Mutating a minibinder against tRNA(adenine(34)) deaminase

The target is tRNA(adenine(34)) deaminase from Desulfobacterales, an enzyme that converts adenosine to inosine at the tRNA wobble position.

Target sequence: MQQHDRDEAFMGAALGQAEKALEAGEFPVGCVIAAHPEIVASGGRRASSGPAANEIDHAEITALKRLYESRYPGSRRELTMYVTMEPCLMCYGAALIAGIGRIVYAYEDVMGGGTACRLEVLAPLYKNAEIRIIPHVLREQSLALFCRFFSDPQNTYLQGTLLAEYTLCQK

Starting binder, 69 residues: SNELRLQGYEIAIARSEERVERFEADGEPELAAYYRRGLERDRRRPYAKLARYARKLANGEPDDDPDDQ

Modelled complex:
């Protein structure tokens, strides 16, 4: 119970990053990395549009880079990554390599989510990873941001995809 | 399209079922029970939306009618 309240508070902070991304015209994903009571690093999605757009600058990657830059002195296994959309396979792998102990996400990504990857059949680095995944914390709040994004015809990123259609039909 | 919307719901349900099974296998029955209750609600939602979409398709109505959102 006390952990659930902490998860909602930190997910609220991640949603703040997602709202900033949305206001900047970016895909509205936000991420915070925390060890209660502190946020250690945060990030929002960048470069989802424009001539310099790329598929690497996900919110999780930005937050993880900032975590490394912070030189966090504790065990990274005590850290929780809060992200407003289910991490893709790239970001899940980055979190595993970084030694993050726990992922909490808001909105499932039926198109590109990677957290169902079965680690037990992979090389020992991943097979032996002890990571917990908690889905759907503040899901409806994150869903609302993605509905706003996909409903705006100025936003072209991922329009017409499985994710966009699944998202819009839930409004 | 209706096909993509149904596919999305099917994937979401399958992923939730897998998550519940994983919580059970990891010895977390309280988390499993919590997410199972959510799964039961989610199963009902796709069927209701499927019926609405099928009716709209049969009548030639647009899928994203604001009144249905």
């Amino acid at each position: 119970m006390q952990q659930h309240d902490r998860d909602e508070a930190f997910m609220g902070a991640a949603l703040g990053q997602a709202e900033k991304a949305l206001e900047a015209g970016e895909f509205p994903v936000g991420c915070v990395i925390a060890a209660h009571p502190e946020i250690v690093a945060s990030g929002g999605r960048r470069a989802s549009s424009g001539p310099a757009a790329n598929e690497i600058d996900h919110a999780e990657i930005t937050a993880l880079k900032r975590l490394y830059e912070s030189r966090y002195p504790g065990s990274r296994r005590e850290l929780t990554m809060y992200v407003t959309m289910e991490p893709c396979l790239m970001c899940y792998g980055a979190a595993l390599i970084a030694g993050i102990g726990r992922i909490v996400y808001a909105y499932e990504d039926v198109m590109g989510g990677g957290t169902a990857c079965r680690l037990e059949v992979l090389a020992p680095l991943y097979k032996n990873a002890e990571i917990r995944i908690i889905p759907h914390v503040l899901r409806e709040q994150s869903l609302a941001l993605f509905c706003r994004f996909f409903s705006d015809p100025q936003n072209t990123y991922l329009q017409g995809t499985l994710l966009a259609e699944y998202t819009l039909c839930q409004k | 399209s209706n096909e993509l919307r149904l596919q999305g719901y099917e994937i979401a349900i399958a992923r939730s079922e897998e998550r519940v099974e994983r919580f059970e296998a990891d010895g977390e029955p309280e988390l499993a029970a919590y997410y199972r209750r959510g799964l039961e609600r989610d199963r009902r939602r796709p069927y209701a939306k499927l019926a609405r979409y099928a009716r709209k398709l049969a009548n030639g109505e647009p899928d994203d009618d604001p009144d249905d959102q």

The target's site includes a helix bearing Leu162, Glu165, Tyr166 and Cys169, loop residues such as Val110 and Thr115, and a strand from Arg132 to Pro135. The binder meets it with two helices. Every target residue we discuss is numbered above 69.

Nothing here is measured: structures and binding effects alike are computational predictions. Each step mutates the best design so far, the incumbent, and is judged against it.

Is the Arg19Tyr variant predicted to bind more tightly than the starting design?

Prediction: No, binding is essentially unchanged, and the incumbent stays. On the first helix, Arg19 hydrogen-bonds to the target's Thr115 backbone and rests against Ile133 and Pro135. Tyrosine keeps those partners and adds Tyr105, while binder Arg22 picks up the Thr115 backbone. Extra contacts need not bring a gain.

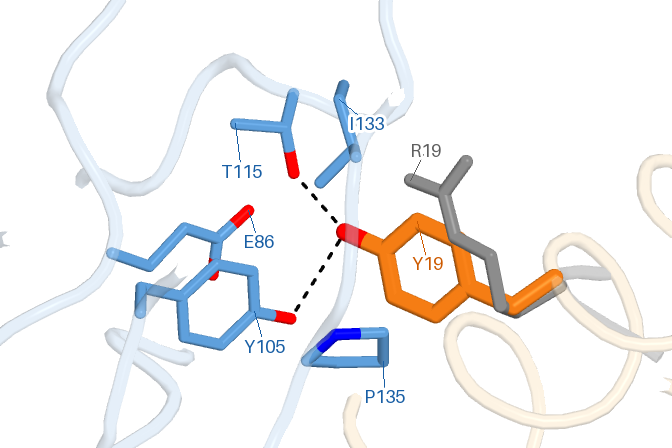
Arg19Tyr, with the old side chain gray, the new one orange, and target residues including Tyr105 and Thr115 blue. These views use one predicted model apiece and draw its polar contacts as dashes; a bond that most other predictions lack is treated as absent in the text.

Should we expect Gly8Ile to make a stronger binder?

Prediction: No, a far weaker one. Gly8, on the first helix, just grazes target Val110, Leu162 and Tyr166. With isoleucine, the binder cannot be placed reliably. Probably the helix lies too close here to admit a branched side chain.

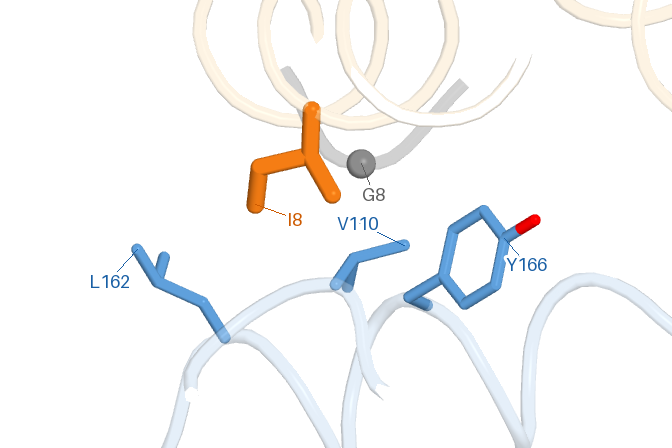
Gly8Ile beside target Val110, Leu162 and Tyr166.

Which direction does predicted affinity move with Ala51Arg?

Prediction: Upward, giving a new incumbent. Neither residue at this second-helix position holds a steady target contact. Binder Arg15 gains hydrogen bonds to the backbones of target Asp109 and Gly113, but the contacts do not explain how position 51 helps.

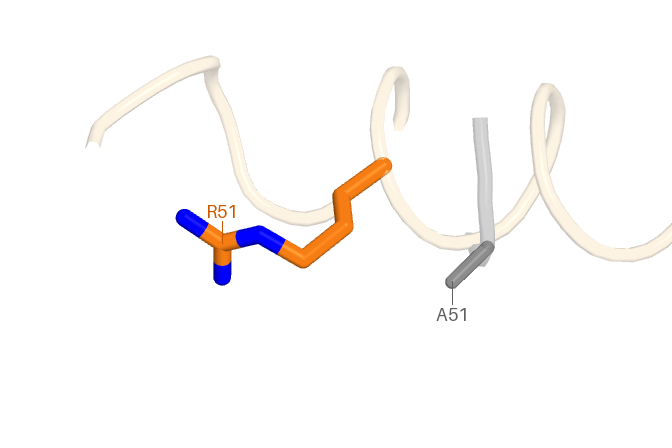
Ala51Arg, with the old binder laid onto the new pose and no target residue near enough to draw.

What is the computed verdict on Ala12Ile + Tyr35Ile: tighter, looser or the same?

Prediction: Looser. Ile12 adds target Glu108 to alanine's contact with Tyr166. On the second helix, Ile35 still touches Pro135 but lacks the hydroxyl to bond with its backbone. Although hydrogen bonds form elsewhere, binder Arg15 loses its new ones and Ile11 leaves Val110. Either mutation could be responsible.

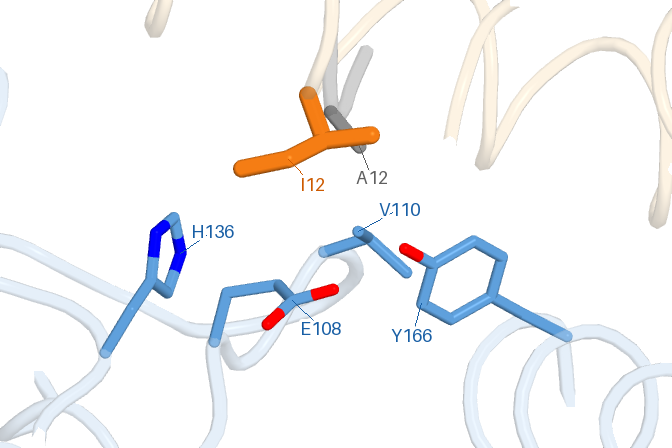
Ala12Ile among target Glu108, Val110, His136 and Tyr166.

Weaker or stronger, as modelled: the binder with Leu4Asn + Gln7Trp?

Prediction: Neither. Both positions, early in the first helix, still lie against target Leu162. Asn4 and binder Ser1 gain hydrogen bonds to Glu165, while binder Arg5 loses its salt bridge there, perhaps an even trade.

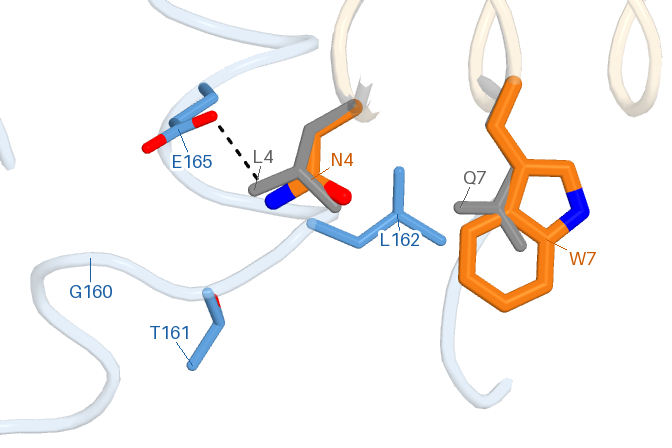
Leu4Asn + Gln7Trp near target Leu162 and Glu165.

In your view, will Arg43Phe be predicted to make the binder stick better?

Prediction: Yes, it improves binding greatly, and this becomes the incumbent. Arg43, on the second helix, has no lasting partner on the target; phenylalanine settles against Glu108, His136 and Arg139. A neutral ring plausibly suits their flat faces and carbon stems, whereas arginine brings positive charge toward Arg139. Binder Asp42 now sits near the similarly charged Glu140.

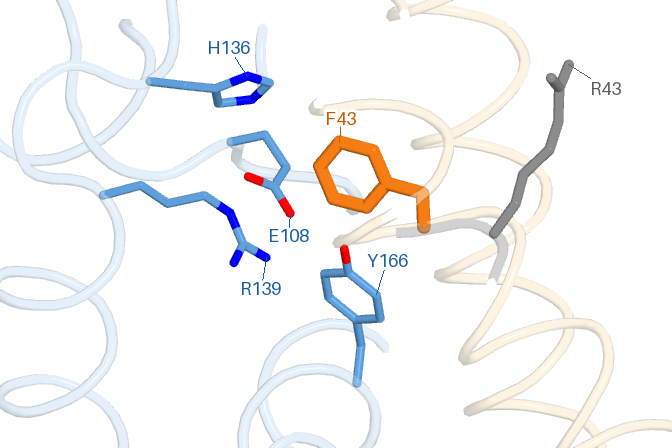
Arg43Phe with target Glu108, His136, Arg139 and Tyr166, the old binder laid onto the new pose.

Is the Leu4Met variant predicted to bind more tightly than the incumbent?

Prediction: No, binding is essentially unchanged. Both hydrophobic side chains lean on target Leu162 and Glu165, so their exact shape seems unimportant.

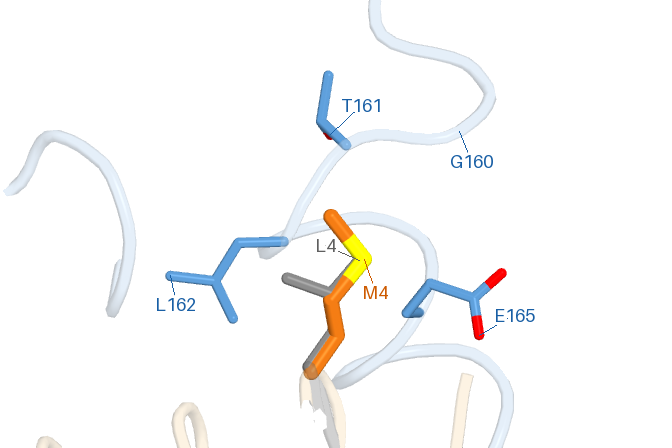
Leu4Met beside target Leu162 and Glu165.

Do we expect a stronger binder from Glu18Gln?

Prediction: No, it binds about as well. Glu18, on the first helix, only brushes target Ala116. The amide can donate a hydrogen bond and engages that backbone, while binder Arg19 regains the Thr115 backbone. Such bonds may do little more than replace bonds to water.

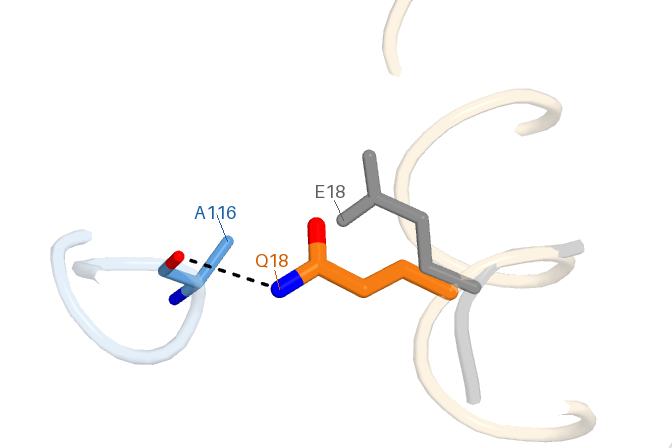
Glu18Gln beside target Ala116.

Which way does computed affinity move with Tyr9Phe?

Prediction: Nowhere; it stays put. This first-helix ring still covers target Tyr166 and Cys169, and now touches Gln170. The hydroxyl appears dispensable.

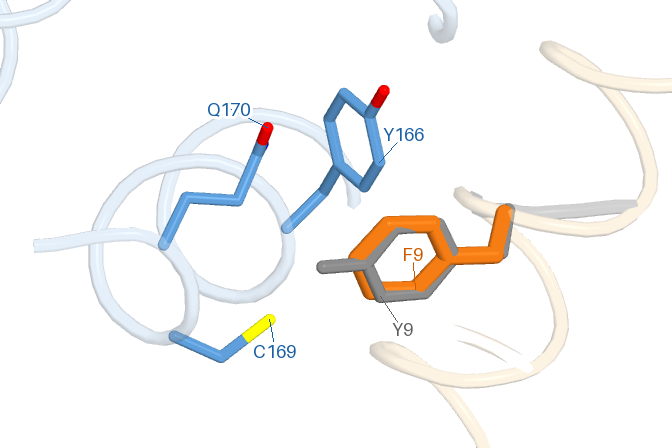
Tyr9Phe with target Tyr166, Cys169 and Gln170.

What is your forecast for Ala12Leu: tighter, looser or the same?

Prediction: Much looser. In the incumbent, Ala12 lightly touches target Glu108, Val110 and Tyr166. Leucine presses against them, but binder Gln7 loses Leu162 and Phe43 loses Arg139. Bulk here probably props the helices away from the target, which also fits the earlier pair containing Ile12.

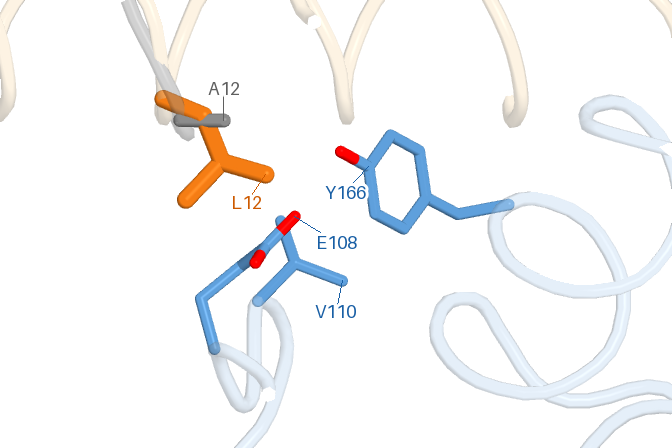
Ala12Leu among target Glu108, Val110 and Tyr166.

Weaker or stronger in prediction: the binder with Arg19Lys?

Prediction: Neither. Lysine gives up arginine's packing against target Ile133 and Pro135 but hydrogen-bonds to Thr115, which may compensate.

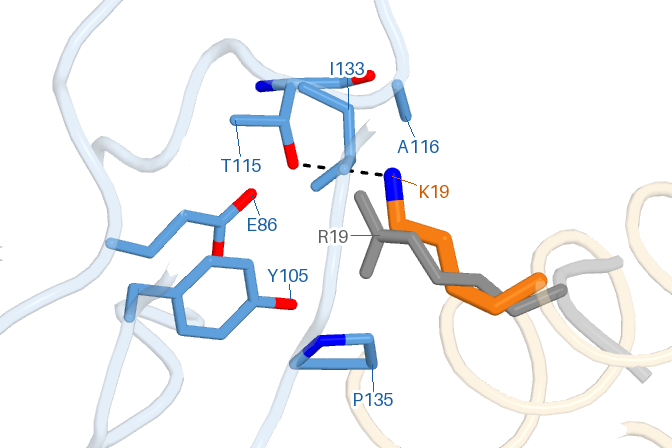
Arg19Lys near target Thr115, Ile133 and Pro135.

Would you expect Phe23Thr to help the binder stick?

Prediction: No, it makes binding worse. Late in the first helix, Phe23 skims target Arg132, Ile133 and Pro135; threonine keeps no steady contact. Despite gains elsewhere, binder Tyr35 loses its bond to Pro135 and Phe43 its contact with Arg139. The ring may brace the surrounding interface.

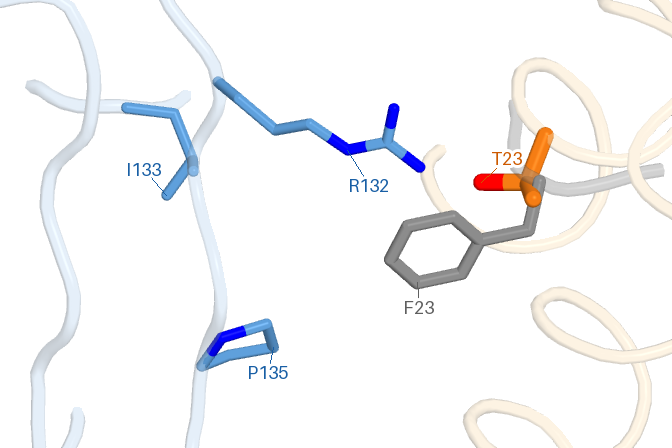
Phe23Thr with target Arg132, Ile133 and Pro135.

Is the Leu31Val + Phe43Leu variant modelled as binding more tightly than the incumbent?

Prediction: No; binding is far weaker. Both second-helix side chains shrink. Val31 loses a faint touch on target Arg132, and Leu43 only grazes Glu108, Arg139 and Tyr166. Losing the ring's packing is the likelier cause, though this pair cannot establish that.

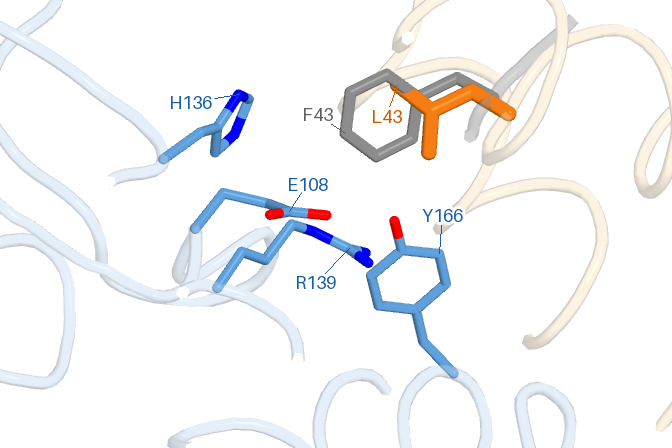
Phe43Leu with target Glu108, His136, Arg139 and Tyr166.

Is Arg19Tyr + Arg22Gln predicted to give a stronger binder?

Prediction: Yes, stronger, and both mutations enter the incumbent. Tyr19 retains target Ile133 and Pro135, lies against Tyr105, and hydrogen-bonds to Tyr105 and Thr115. Position 22 has no steady contact before or after. Binder Arg15 exchanges its Glu86 salt bridge for a bond to the Thr115 backbone.

Recall that Arg19Tyr alone makes no predicted difference, with Arg22 taking that backbone. Glutamine may leave it free for Arg15, but the incumbent has also changed since then, so the credit belongs to the pair.

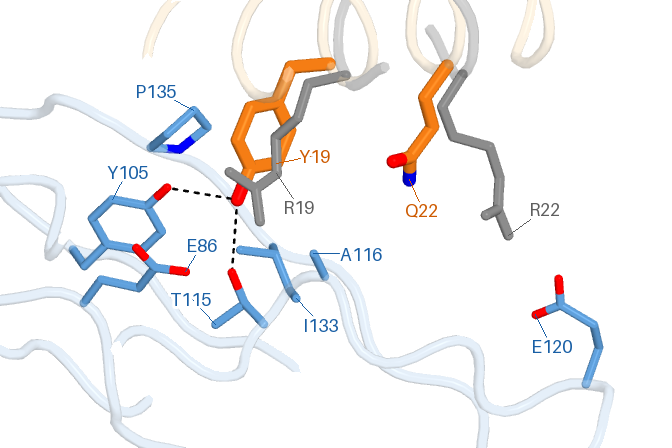
Arg19Tyr + Arg22Gln near target Glu86, Tyr105, Thr115, Ile133 and Pro135.

Where does predicted affinity go with Phe43Tyr?

Prediction: It stays put. The ring keeps its packing against target Glu108, His136 and Arg139 and adds hydrogen bonds to each. Stripping water from the hydroxyl may cost what those bonds return.

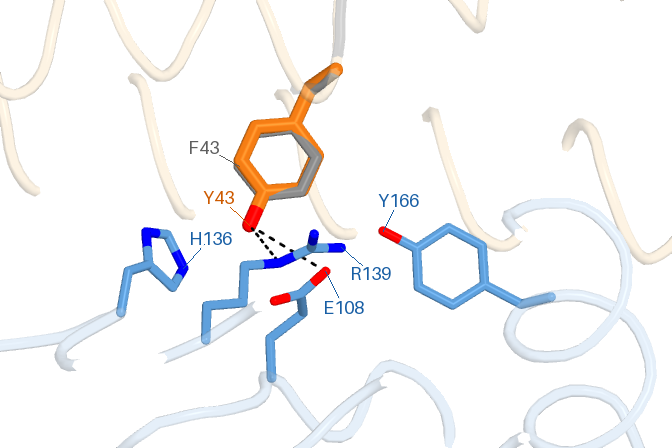
Phe43Tyr among target Glu108, His136 and Arg139.

Tighter, looser or the same: what is the computed verdict on Asp42Lys?

Prediction: The same. Lysine removes the like-charge pairing with target Glu140 but makes only glancing contact with it, His136 and Arg139. Water may screen the charges at this second-helix position.

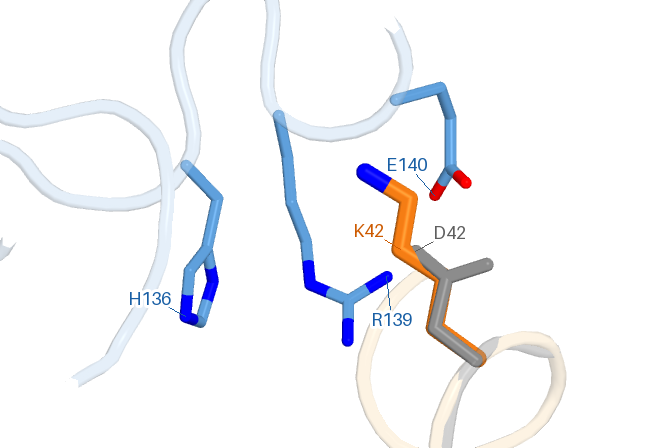
Asp42Lys near target His136, Arg139 and Glu140.

Should we expect weaker or stronger binding with Ile11Leu + Glu28Asp?

Prediction: Neither. On the first helix, leucine covers target Val110 as isoleucine does. In the binder's loop, the shorter Asp28 loses the salt bridge to Arg132, while Phe23 gains contact with Pro135. The effects may be small or may cancel.

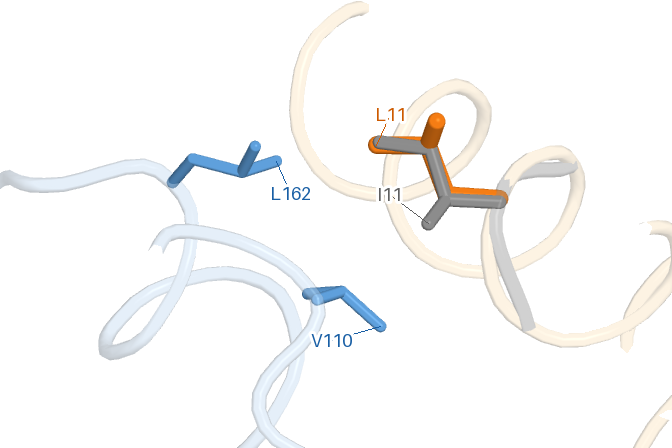
Ile11Leu beside target Val110 and Leu162.

What do you think: does Leu4Lys make the modelled binder stick better?

Prediction: No, binding stays roughly where it is. Lysine's long carbon stem can stand in for leucine against target Leu162 and Glu165, and its added hydrogen bond to the Gly160 backbone brings no evident benefit.

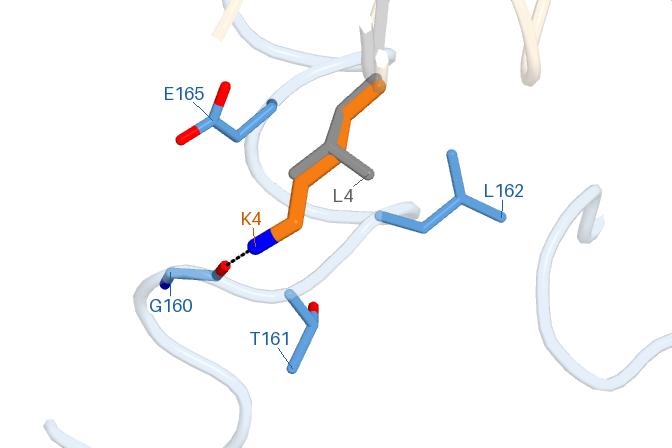
Leu4Lys with target Gly160, Leu162 and Glu165.

Is the Asp42Glu variant predicted to bind more tightly than the incumbent?

Prediction: No, binding is essentially unchanged. The longer acid forms a salt bridge with target Arg139 yet remains near Glu140. As with lysine, charge here seems to count for little.

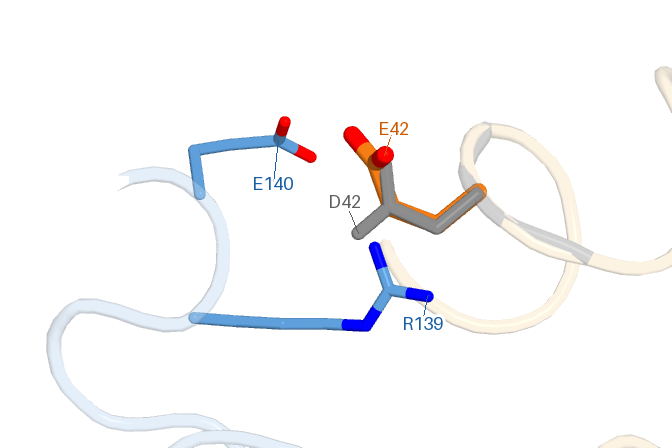
Asp42Glu beside target Arg139 and Glu140.

The best design overall carries Arg19Tyr + Arg22Gln + Arg43Phe + Ala51Arg. It is predicted to bind far better than the start, with a confidently modelled interface.

Final sequence: SNELRLQGYEIAIARSEEYVEQFEADGEPELAAYYRRGLERDFRRPYAKLRRYARKLANGEPDDDPDDQ

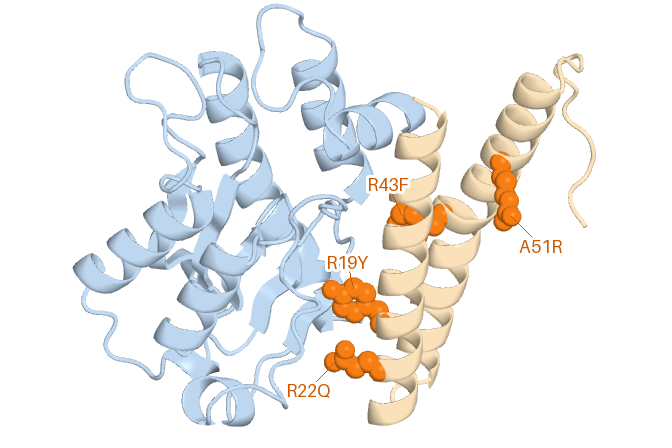
The final complex, with the target pale blue, the binder pale orange, and side chains that differ from the start as orange spheres.

So what does this target want? The predictions favor a first helix lying close along target Val110 and the Leu162 to Cys169 stretch, with binder Gly8 and Ala12 kept small. Around them, either tested ring serves at position 9, and isoleucine or leucine at 11. Farther along, they favor Tyr19 together with Gln22, where Tyr19 reaches target Tyr105 and shares Thr115 with binder Arg15. Phe23 and probably Tyr35 are worth keeping beside the target's strand.

On the second helix, the predictions most clearly favor an aromatic residue at 43, phenylalanine or tyrosine, against target Glu108, His136 and Arg139. They also favor Arg51, for reasons the contacts leave open. Binder positions 4 and 42 tolerate varied chemistry. What they warn against is adding bulk at 8 or 12, giving up the rings at 23 and 43, and assuming that another hydrogen bond or salt bridge must help.